The binder, a nanobody (VHH), covered a surface of an HMA domain-containing protein from Verrucomicrobiaceae made up of a charged helix, a neighboring strand and a proline-rich loop. Structures were modelled, and each gain, loss or retention of binding was computed rather than measured.

Target sequence: MIPGWYRLFLLLLGTLLLQACRSGPTEPEIPYPTGAQVLQADGMRCDRCERDIEATLMRLEGVEWTRAERELGQVAYTGTVRKEDVVIAIRELGYEVTE

Starting binder sequence: QVQLVESGGGLVQAGGSLRLSCAASGSISSDNTMGWYRQAPGKQRELVAAINSRGNANYADSVKGRFTISRDNAKNTVYLQMNSLKPGDTAVYYCNLRDYTDDGFDDYWGQGTQVTVSS

The predicted pose of the binder on its target:
Amino acid sequence: MIPGWYRLFLLLLGTLLLQACRSGPTEPEIPYPTGAQVLQADGMRCDRCERDIEATLMRLEGVEWTRAERELGQVAYTGTVRKEDVVIAIRELGYEVTE
Amino acid sequence: QVQLVESGGGLVQAGGSLRLSCAASGSISSDNTMGWYRQAPGKQRELVAAINSRGNANYADSVKGRFTISRDNAKNTVYLQMNSLKPGDTAVYYCNLRDYTDDGFDDYWGQGTQVTVSS
């Protein structure tokens, strides 16, 4: 039988490995375009949240490309759009913006 | 179901041109983004150019001034005009459609078309 501390170690190792393997990525799977602006946004819980943000930002004048990555807590965009207008749009959807 | 069909790849000498096309079959919403991504062996897939349904486009820095993306919304087709090609442009080019729906979005990818630029 495996000692009790070893079972705790295996649980800690298992949770660390699961978090390392299944925890959210530290960077997007496909790199953002050079020059993309990246905001931190909290409260995205599902694909609908990402869709709502992306569709809303795509309607702003000057937005070329956007992605909302809930697993990173990030909203990225390109274009001539003002950062302030992007932040307002995200907050009006009900999300917190910290960058 | 949406299917993406790419065409226009091939072998070209450095300094030459190619035009890629990607047609989306099936029903898509009026709110979408189409684009081209590329992947060279041993590298991550990267954005080359994207264009939204309003015609706003974004380009990777490495292709600005040489590549032009355009779309025909009536045909649900996106084009990539590639001029002044360099050996570093050699990759498989994938068409992408992100179609925004009421419940989220659907991502569609083409099978890829090889572009090879010889020196």

Numbering is sequential along each chain and follows no antibody scheme. Target residues are marked as such, and all others belong to the binder. Each mutant was built on the running best and compared with it.

The first mutant carried G104N in CDR3, where the glycine only grazed target D47, R48 and R51. Making this substitution sent predicted binding sharply down. The mutant could not be placed reliably on the target, and the faint original contacts did not explain why.

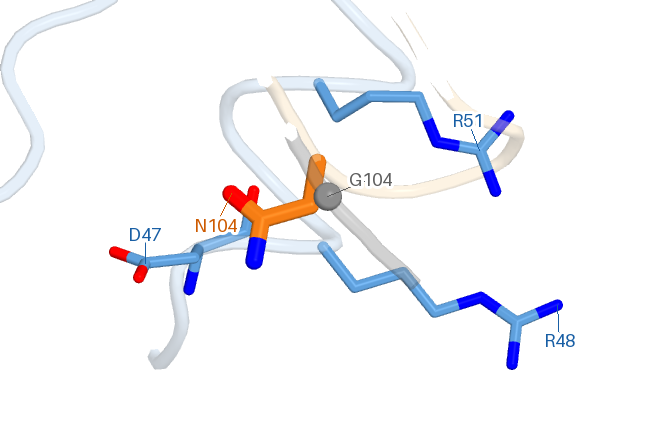
G104N is overlaid on the earlier pose near target D47, R48 and R51, with the old side chain gray, the new one orange and target residues blue, as in all close-ups. Here and below, any dashes link polar atoms that lie close in one sampled model; the text goes by what most predictions agree on, which may be fewer bonds.

The next mutant paired G104N with N58L. In CDR2, N58 had hydrogen-bonded to target E64 and T78 and rested against target W65. Per the model, binding moved upward, and both substitutions were kept. L58 gave up the hydrogen bonds and lay against target P33, W65 and T78, while N104 stayed peripheral. Because G104N alone had been unfavorable, the gain pointed to leucine, which probably suited this largely nonpolar patch better than an amide did.

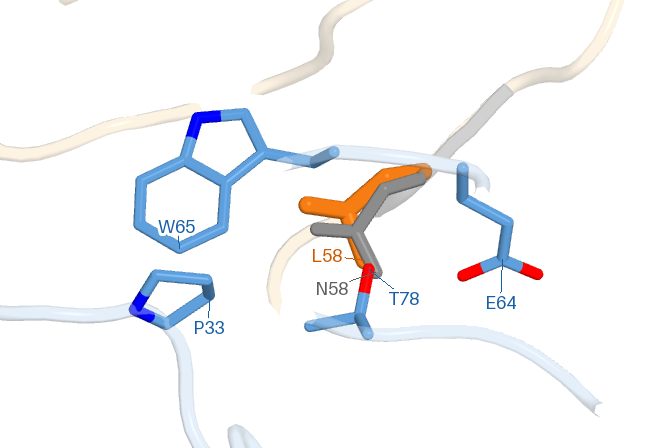
N58L is shown with target P33, E64, W65 and T78.

R98K and N104H were combined in CDR3. R98 had formed a salt bridge with target E54 while lying against the like-charged target R67, and N104 had skimmed target D47, R48 and R51. All told, this mutant was predicted to bind far more weakly. No dependable binding mode emerged. Lysine keeps the charge but lacks arginine's flat guanidinium group, which may have mattered, although N104H could also have been responsible.

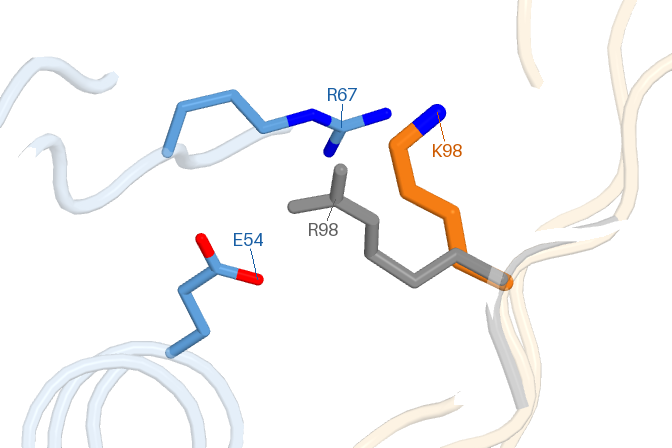
R98K is overlaid on the earlier pose beside target E54 and R67.

Another mutant joined R98K to T33L and D103E. Besides the salt-bridging R98, it replaced residues in marginal contact with target M58 (T33, in CDR1) and target R48 (D103, in CDR3). With these substitutions, the modelled association seemed to deteriorate greatly. The binder's position was again uncertain. R98K was a suspect common to this mutant and the last, but neither isolated it.

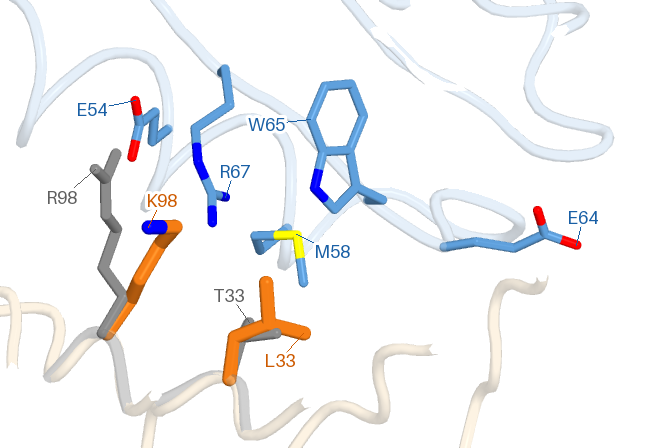
R98K and T33L are overlaid on the earlier pose among target E54, M58, E64, W65 and R67.

N56F, A57Y and F105E were introduced together. In CDR2, N56 had hydrogen-bonded to the backbone of target V63 and A57 had brushed target E64, while F105 in CDR3 had rested on target E50 and R51. Carrying all three, the binder was predicted to bind far worse than the running best. It found no credible pose. A carboxylate near target E50 may have been repelled, or the new rings may have crowded CDR2.

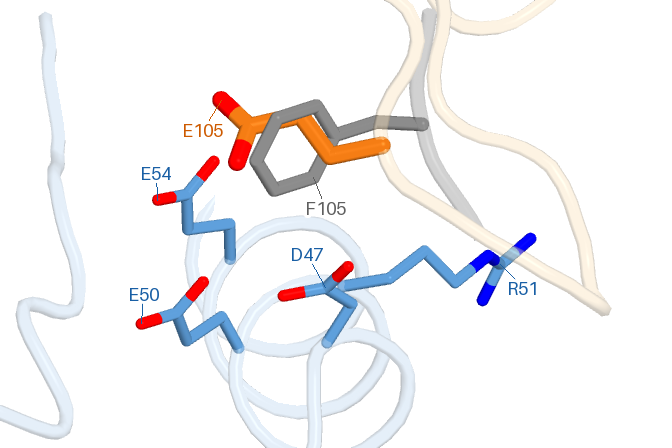
F105E is overlaid on the earlier pose near target D47, E50, R51 and E54.

R98T and Y100M replaced two CDR3 partners of target E54, the salt-bridging arginine and a tyrosine that hydrogen-bonded to it and also covered target A55. When both were made, predicted binding fell steeply. No trustworthy complex was obtained. Losing both polar links to the glutamate was a plausible cause, though their shares could not be separated.

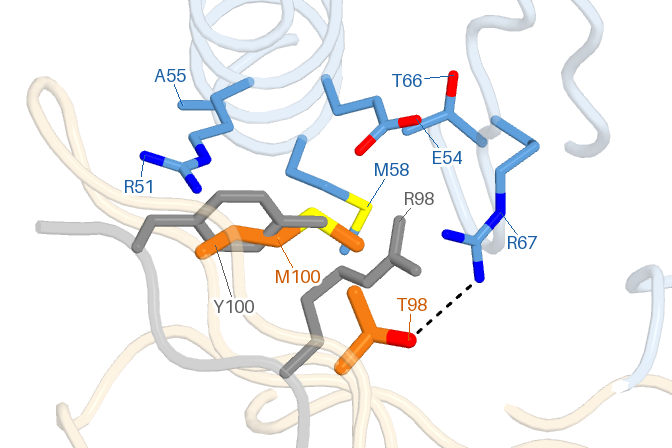
Y100M and R98T are shown with target R51, E54, A55, M58, T66 and R67.

D102W altered a CDR3 residue that had scarcely reached target R51. Per the model, binding moved neither up nor down appreciably, and the substitution was not kept. W102 leaned on target R59 and made a backbone hydrogen bond with it. D103 gained a salt bridge to target R48 and F105 a backbone hydrogen bond to target R51, while N52 lost touch with target M58. The added contacts thus brought no clear net benefit.

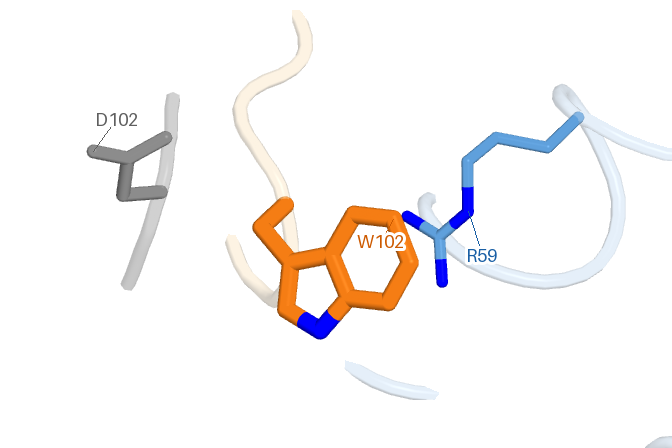
D102W is shown beside target R59, with the old binder laid onto the new pose.

F105Y added a hydroxyl to the ring lying on target E50 and R51. All told, the mutant was predicted to bind about as well as before, and F105 was retained. Y105 still contacted target R51, though no longer target E50. Either aromatic ring could apparently lie along the arginine.

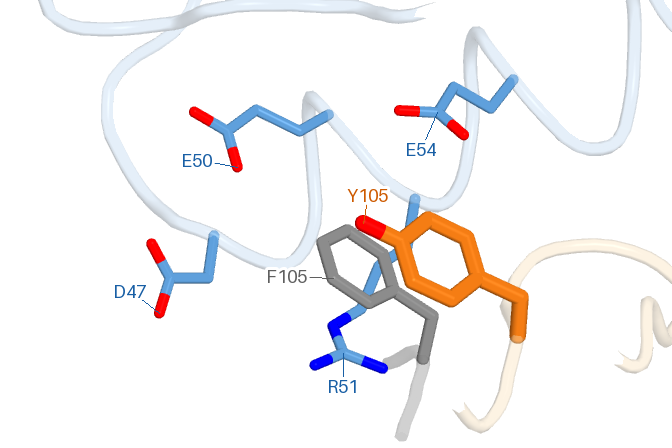
F105Y is shown with target D47, E50, R51 and E54.

L58E placed an acid where leucine had met target P33, W65 and T78. With this substitution, the computed association seemed to weaken drastically. The model could not settle on a pose. Burying a charge against a nonpolar patch, close to the like-charged target E64, was probably costly.

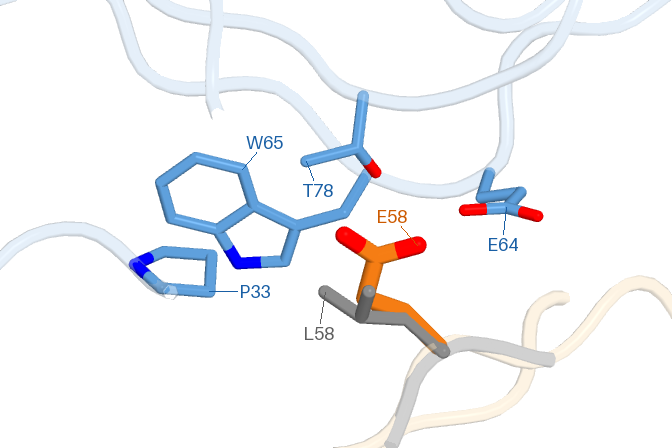
L58E is overlaid on the earlier pose near target P33, E64, W65 and T78.

A50V enlarged a CDR2 residue that had only just reached target W65. Carrying it, the binder was predicted to bind better than the running best, which it replaced. V50 now sat against the tryptophan, and its extra methyl groups probably filled space beside the ring. Elsewhere, D103 gained a salt bridge to target R48, and framework L47 lost contact with target P33.

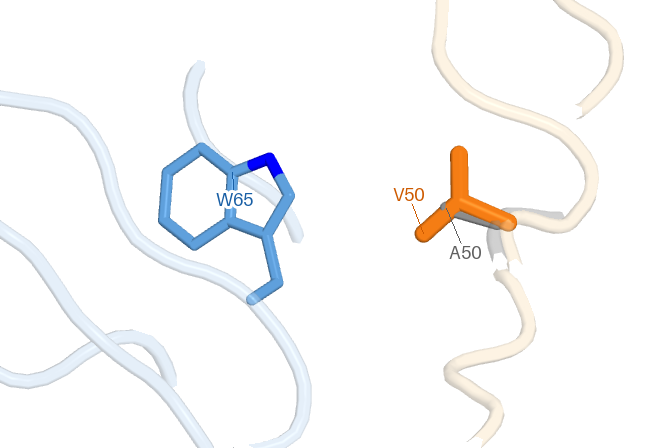
A50V is shown with target W65.

R98W replaced the arginine that bridged to target E54 and, in this design, lay against target R51 and R67. Making this change lowered predicted binding severely. No reliable pose remained, even though the substitution removed a positive charge from beside two arginines. The salt bridge may have outweighed that repulsion, or the indole may not have fitted.

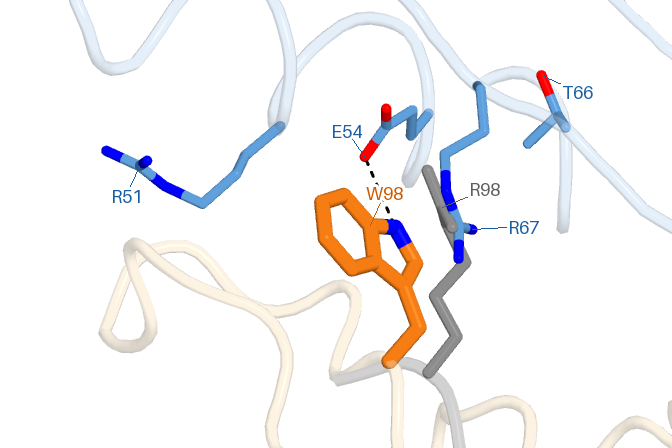
R98W is shown with target R51, E54, T66 and R67.

D31I changed a CDR1 aspartate that had initially formed a salt bridge with target R59 but by now only grazed it and target A55. Per the model, binding rose, and the substitution was carried forward. I31 nestled against target M58 and R59, suggesting that a nonpolar side chain served better here than a loosely engaged acid. Q44 and N52 gained hydrogen bonds to the backbone of target E29 and E64, respectively. L47 reached target W65, while N52 left target M58.

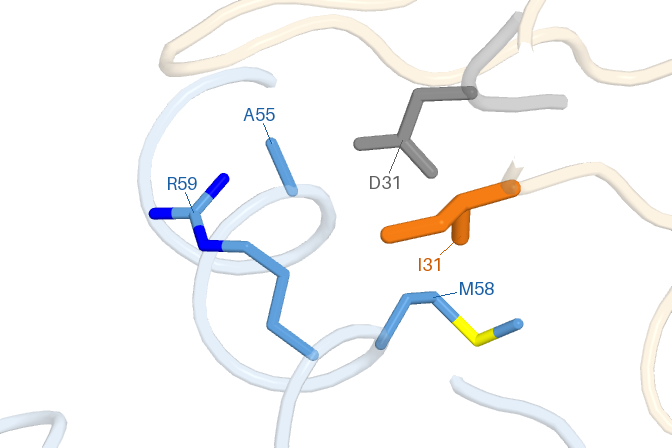
D31I is shown with target A55, M58 and R59.

T33I, R54S and D103H spanned all three CDRs. T33 had lightly touched target M58 and E64, R54 had hydrogen-bonded to the backbone of target M58 and V63, and D103 had formed a salt bridge with target R48. All told, the mutant was predicted to bind more strongly, and it became the running best. I33 lay against target M58 and W65, S54 had no persistent partner, and H103 contacted target D52 and hydrogen-bonded to it. Contacts of L47, D102 and N104 lapsed. The new nonpolar contact and hydrogen bond may have outweighed the losses, but no single substitution could be credited.

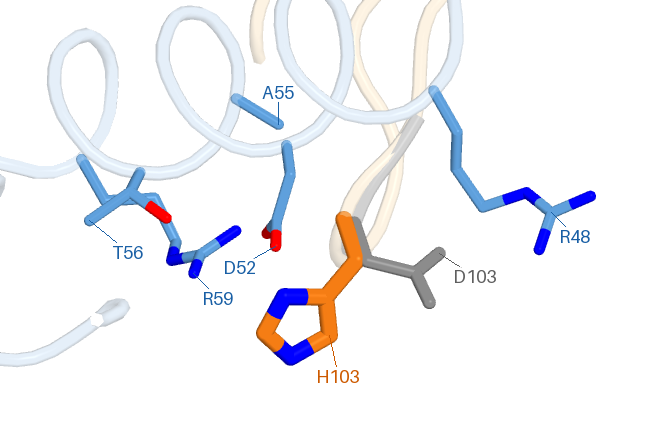
D103H is shown with target R48, D52, A55, T56 and R59.

Y100L removed the tyrosine that hydrogen-bonded to target E54 and covered target A55 and M58. With this substitution, the modelled association seemed to deteriorate. L100 touched the same residues but could not supply the hydrogen bond, a likely reason for the decline. Framework Y37, Q44 and D61 also lost hydrogen bonds, although V50 and N52 gained contacts.

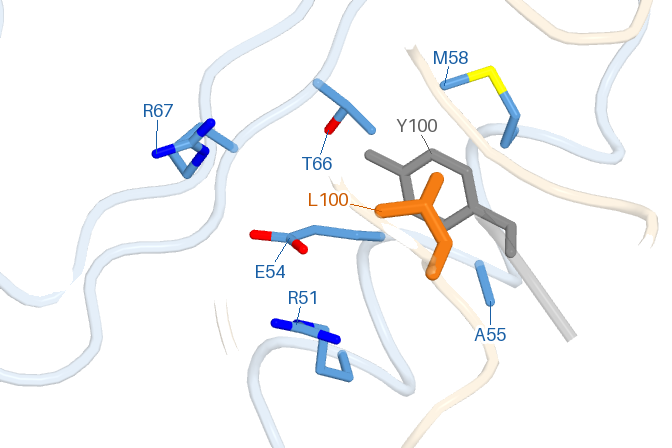
Y100L is shown with target R51, E54, A55, M58, T66 and R67.

L58M, Y100W and F105K came next. L58 had rested on target P33, W65 and T78, and Y100 on target E54, A55 and M58. F105 had lain against target R51 and E54, with a backbone hydrogen bond to the former. Carrying these substitutions, the binder was predicted to bind far worse than the running best. M58 and W100 in the binder preserved their predecessors' contacts, including the hydrogen bond to target E54, whereas K105 had no lasting partner. Suspicion therefore fell on the lysine, possibly repelled by target R51, though N52, D61 and H103 also lost hydrogen bonds.

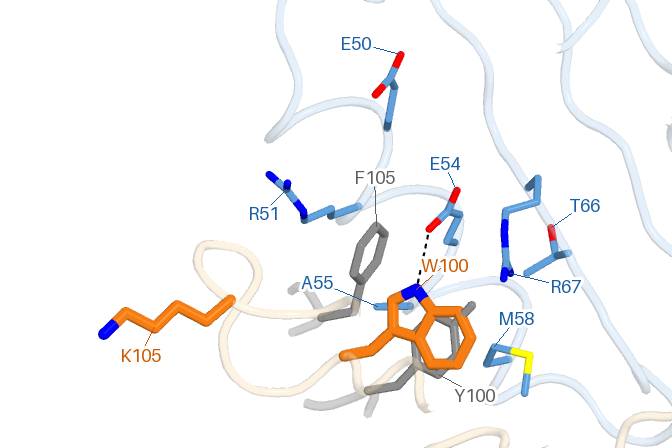
Y100W and F105K are shown with target E50, R51, E54, A55, M58, T66 and R67.

Y100W was also combined with N104D and F105N. Y100 and F105 had the helix contacts just described, and N104 had skimmed target R51 and A55. When these changes were made, predicted binding dropped sharply. W100 still hydrogen-bonded to target E54, but D104 disengaged and N105 hardly reached target R51. D107 gained a salt bridge to target R67, while I31, Y37 and Q44 lost contacts. Loss of the ring at position 105 was again a plausible cause, though not an isolated one.

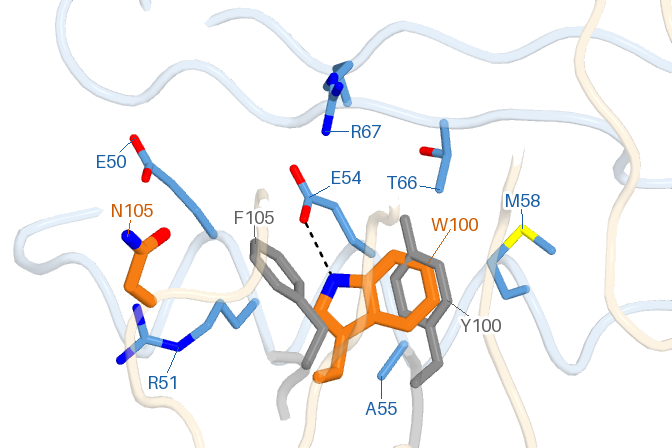
Y100W and F105N are shown with target E50, R51, E54, A55, M58, T66 and R67.

I33T and L58W changed two neighbors of target W65, of which I33 had also touched target M58, and L58 target P33 and T78. Per the model, binding moved far downward. The restored threonine reached only target M58, and W58 shifted onto target P33 and T34. Both positions thus left target W65, which may explain the drop, even though L47 and V50 gained contact with it.

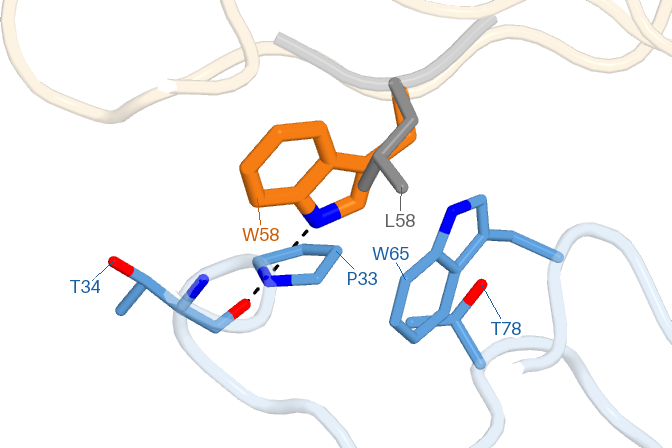
L58W is shown with target P33, T34, W65 and T78.

L58K put a positive charge in place of the leucine on target P33, W65 and T78. All told, this mutant was predicted to bind more weakly. K58 kept contact with target P33 and formed a salt bridge with target E64, but left target W65 and T78. Framework contacts also shifted, with Q44 and R45 losing their hold on the proline-rich loop. The ion pair apparently did not repay the lost nonpolar contact.

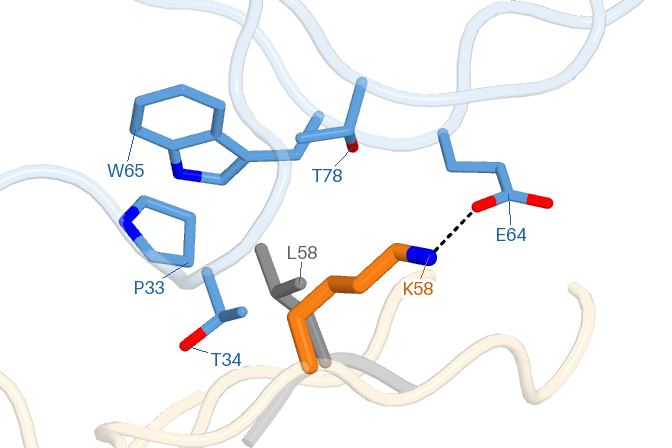
L58K is shown with target P33, T34, E64, W65 and T78.

The best design overall carried D31I, T33I, A50V, R54S, N58L, D103H and G104N. It was predicted to bind far better than the starting binder, with a confidently modelled interface.

Final binder sequence: QVQLVESGGGLVQAGGSLRLSCAASGSISSINIMGWYRQAPGKQRELVAVINSSGNALYADSVKGRFTISRDNAKNTVYLQMNSLKPGDTAVYYCNLRDYTDHNFDDYWGQGTQVTVSS

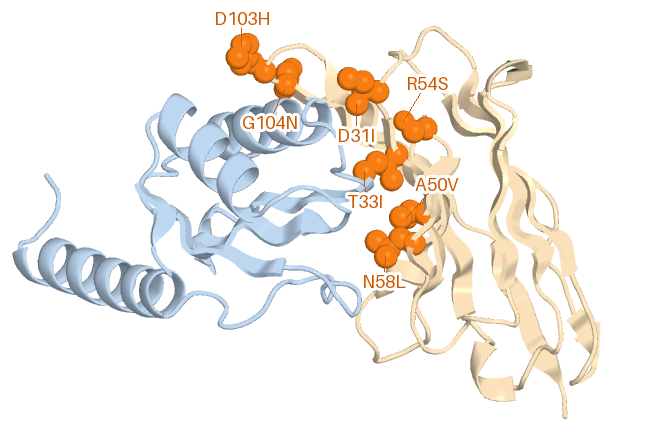
The whole final complex is shown with the target pale blue, the binder pale orange and the side chains that differ from the start as orange spheres.

The predictions favored medium-sized aliphatic side chains around target M58 and W65, namely isoleucine at binder position 31, valine at 50 and leucine at 58. Isoleucine at 33 fitted this pattern, although it was never tested alone, and the contact of V50 with target W65 came and went between models. On the helix, they favored R98 and Y100 as polar partners of target E54, and phenylalanine or tyrosine at 105 against target R51. H103 paired with target D52 but arrived with other substitutions. Framework Y37, Q44, R45, D61 and W109 held the proline-rich loop and were not varied. The predictions argued against either charge at 58 and against losing the hydrogen bond at 100. Every mutant that replaced R98 or removed the ring at 105 was also predicted to bind far more weakly, though only R98W did so without accompanying substitutions.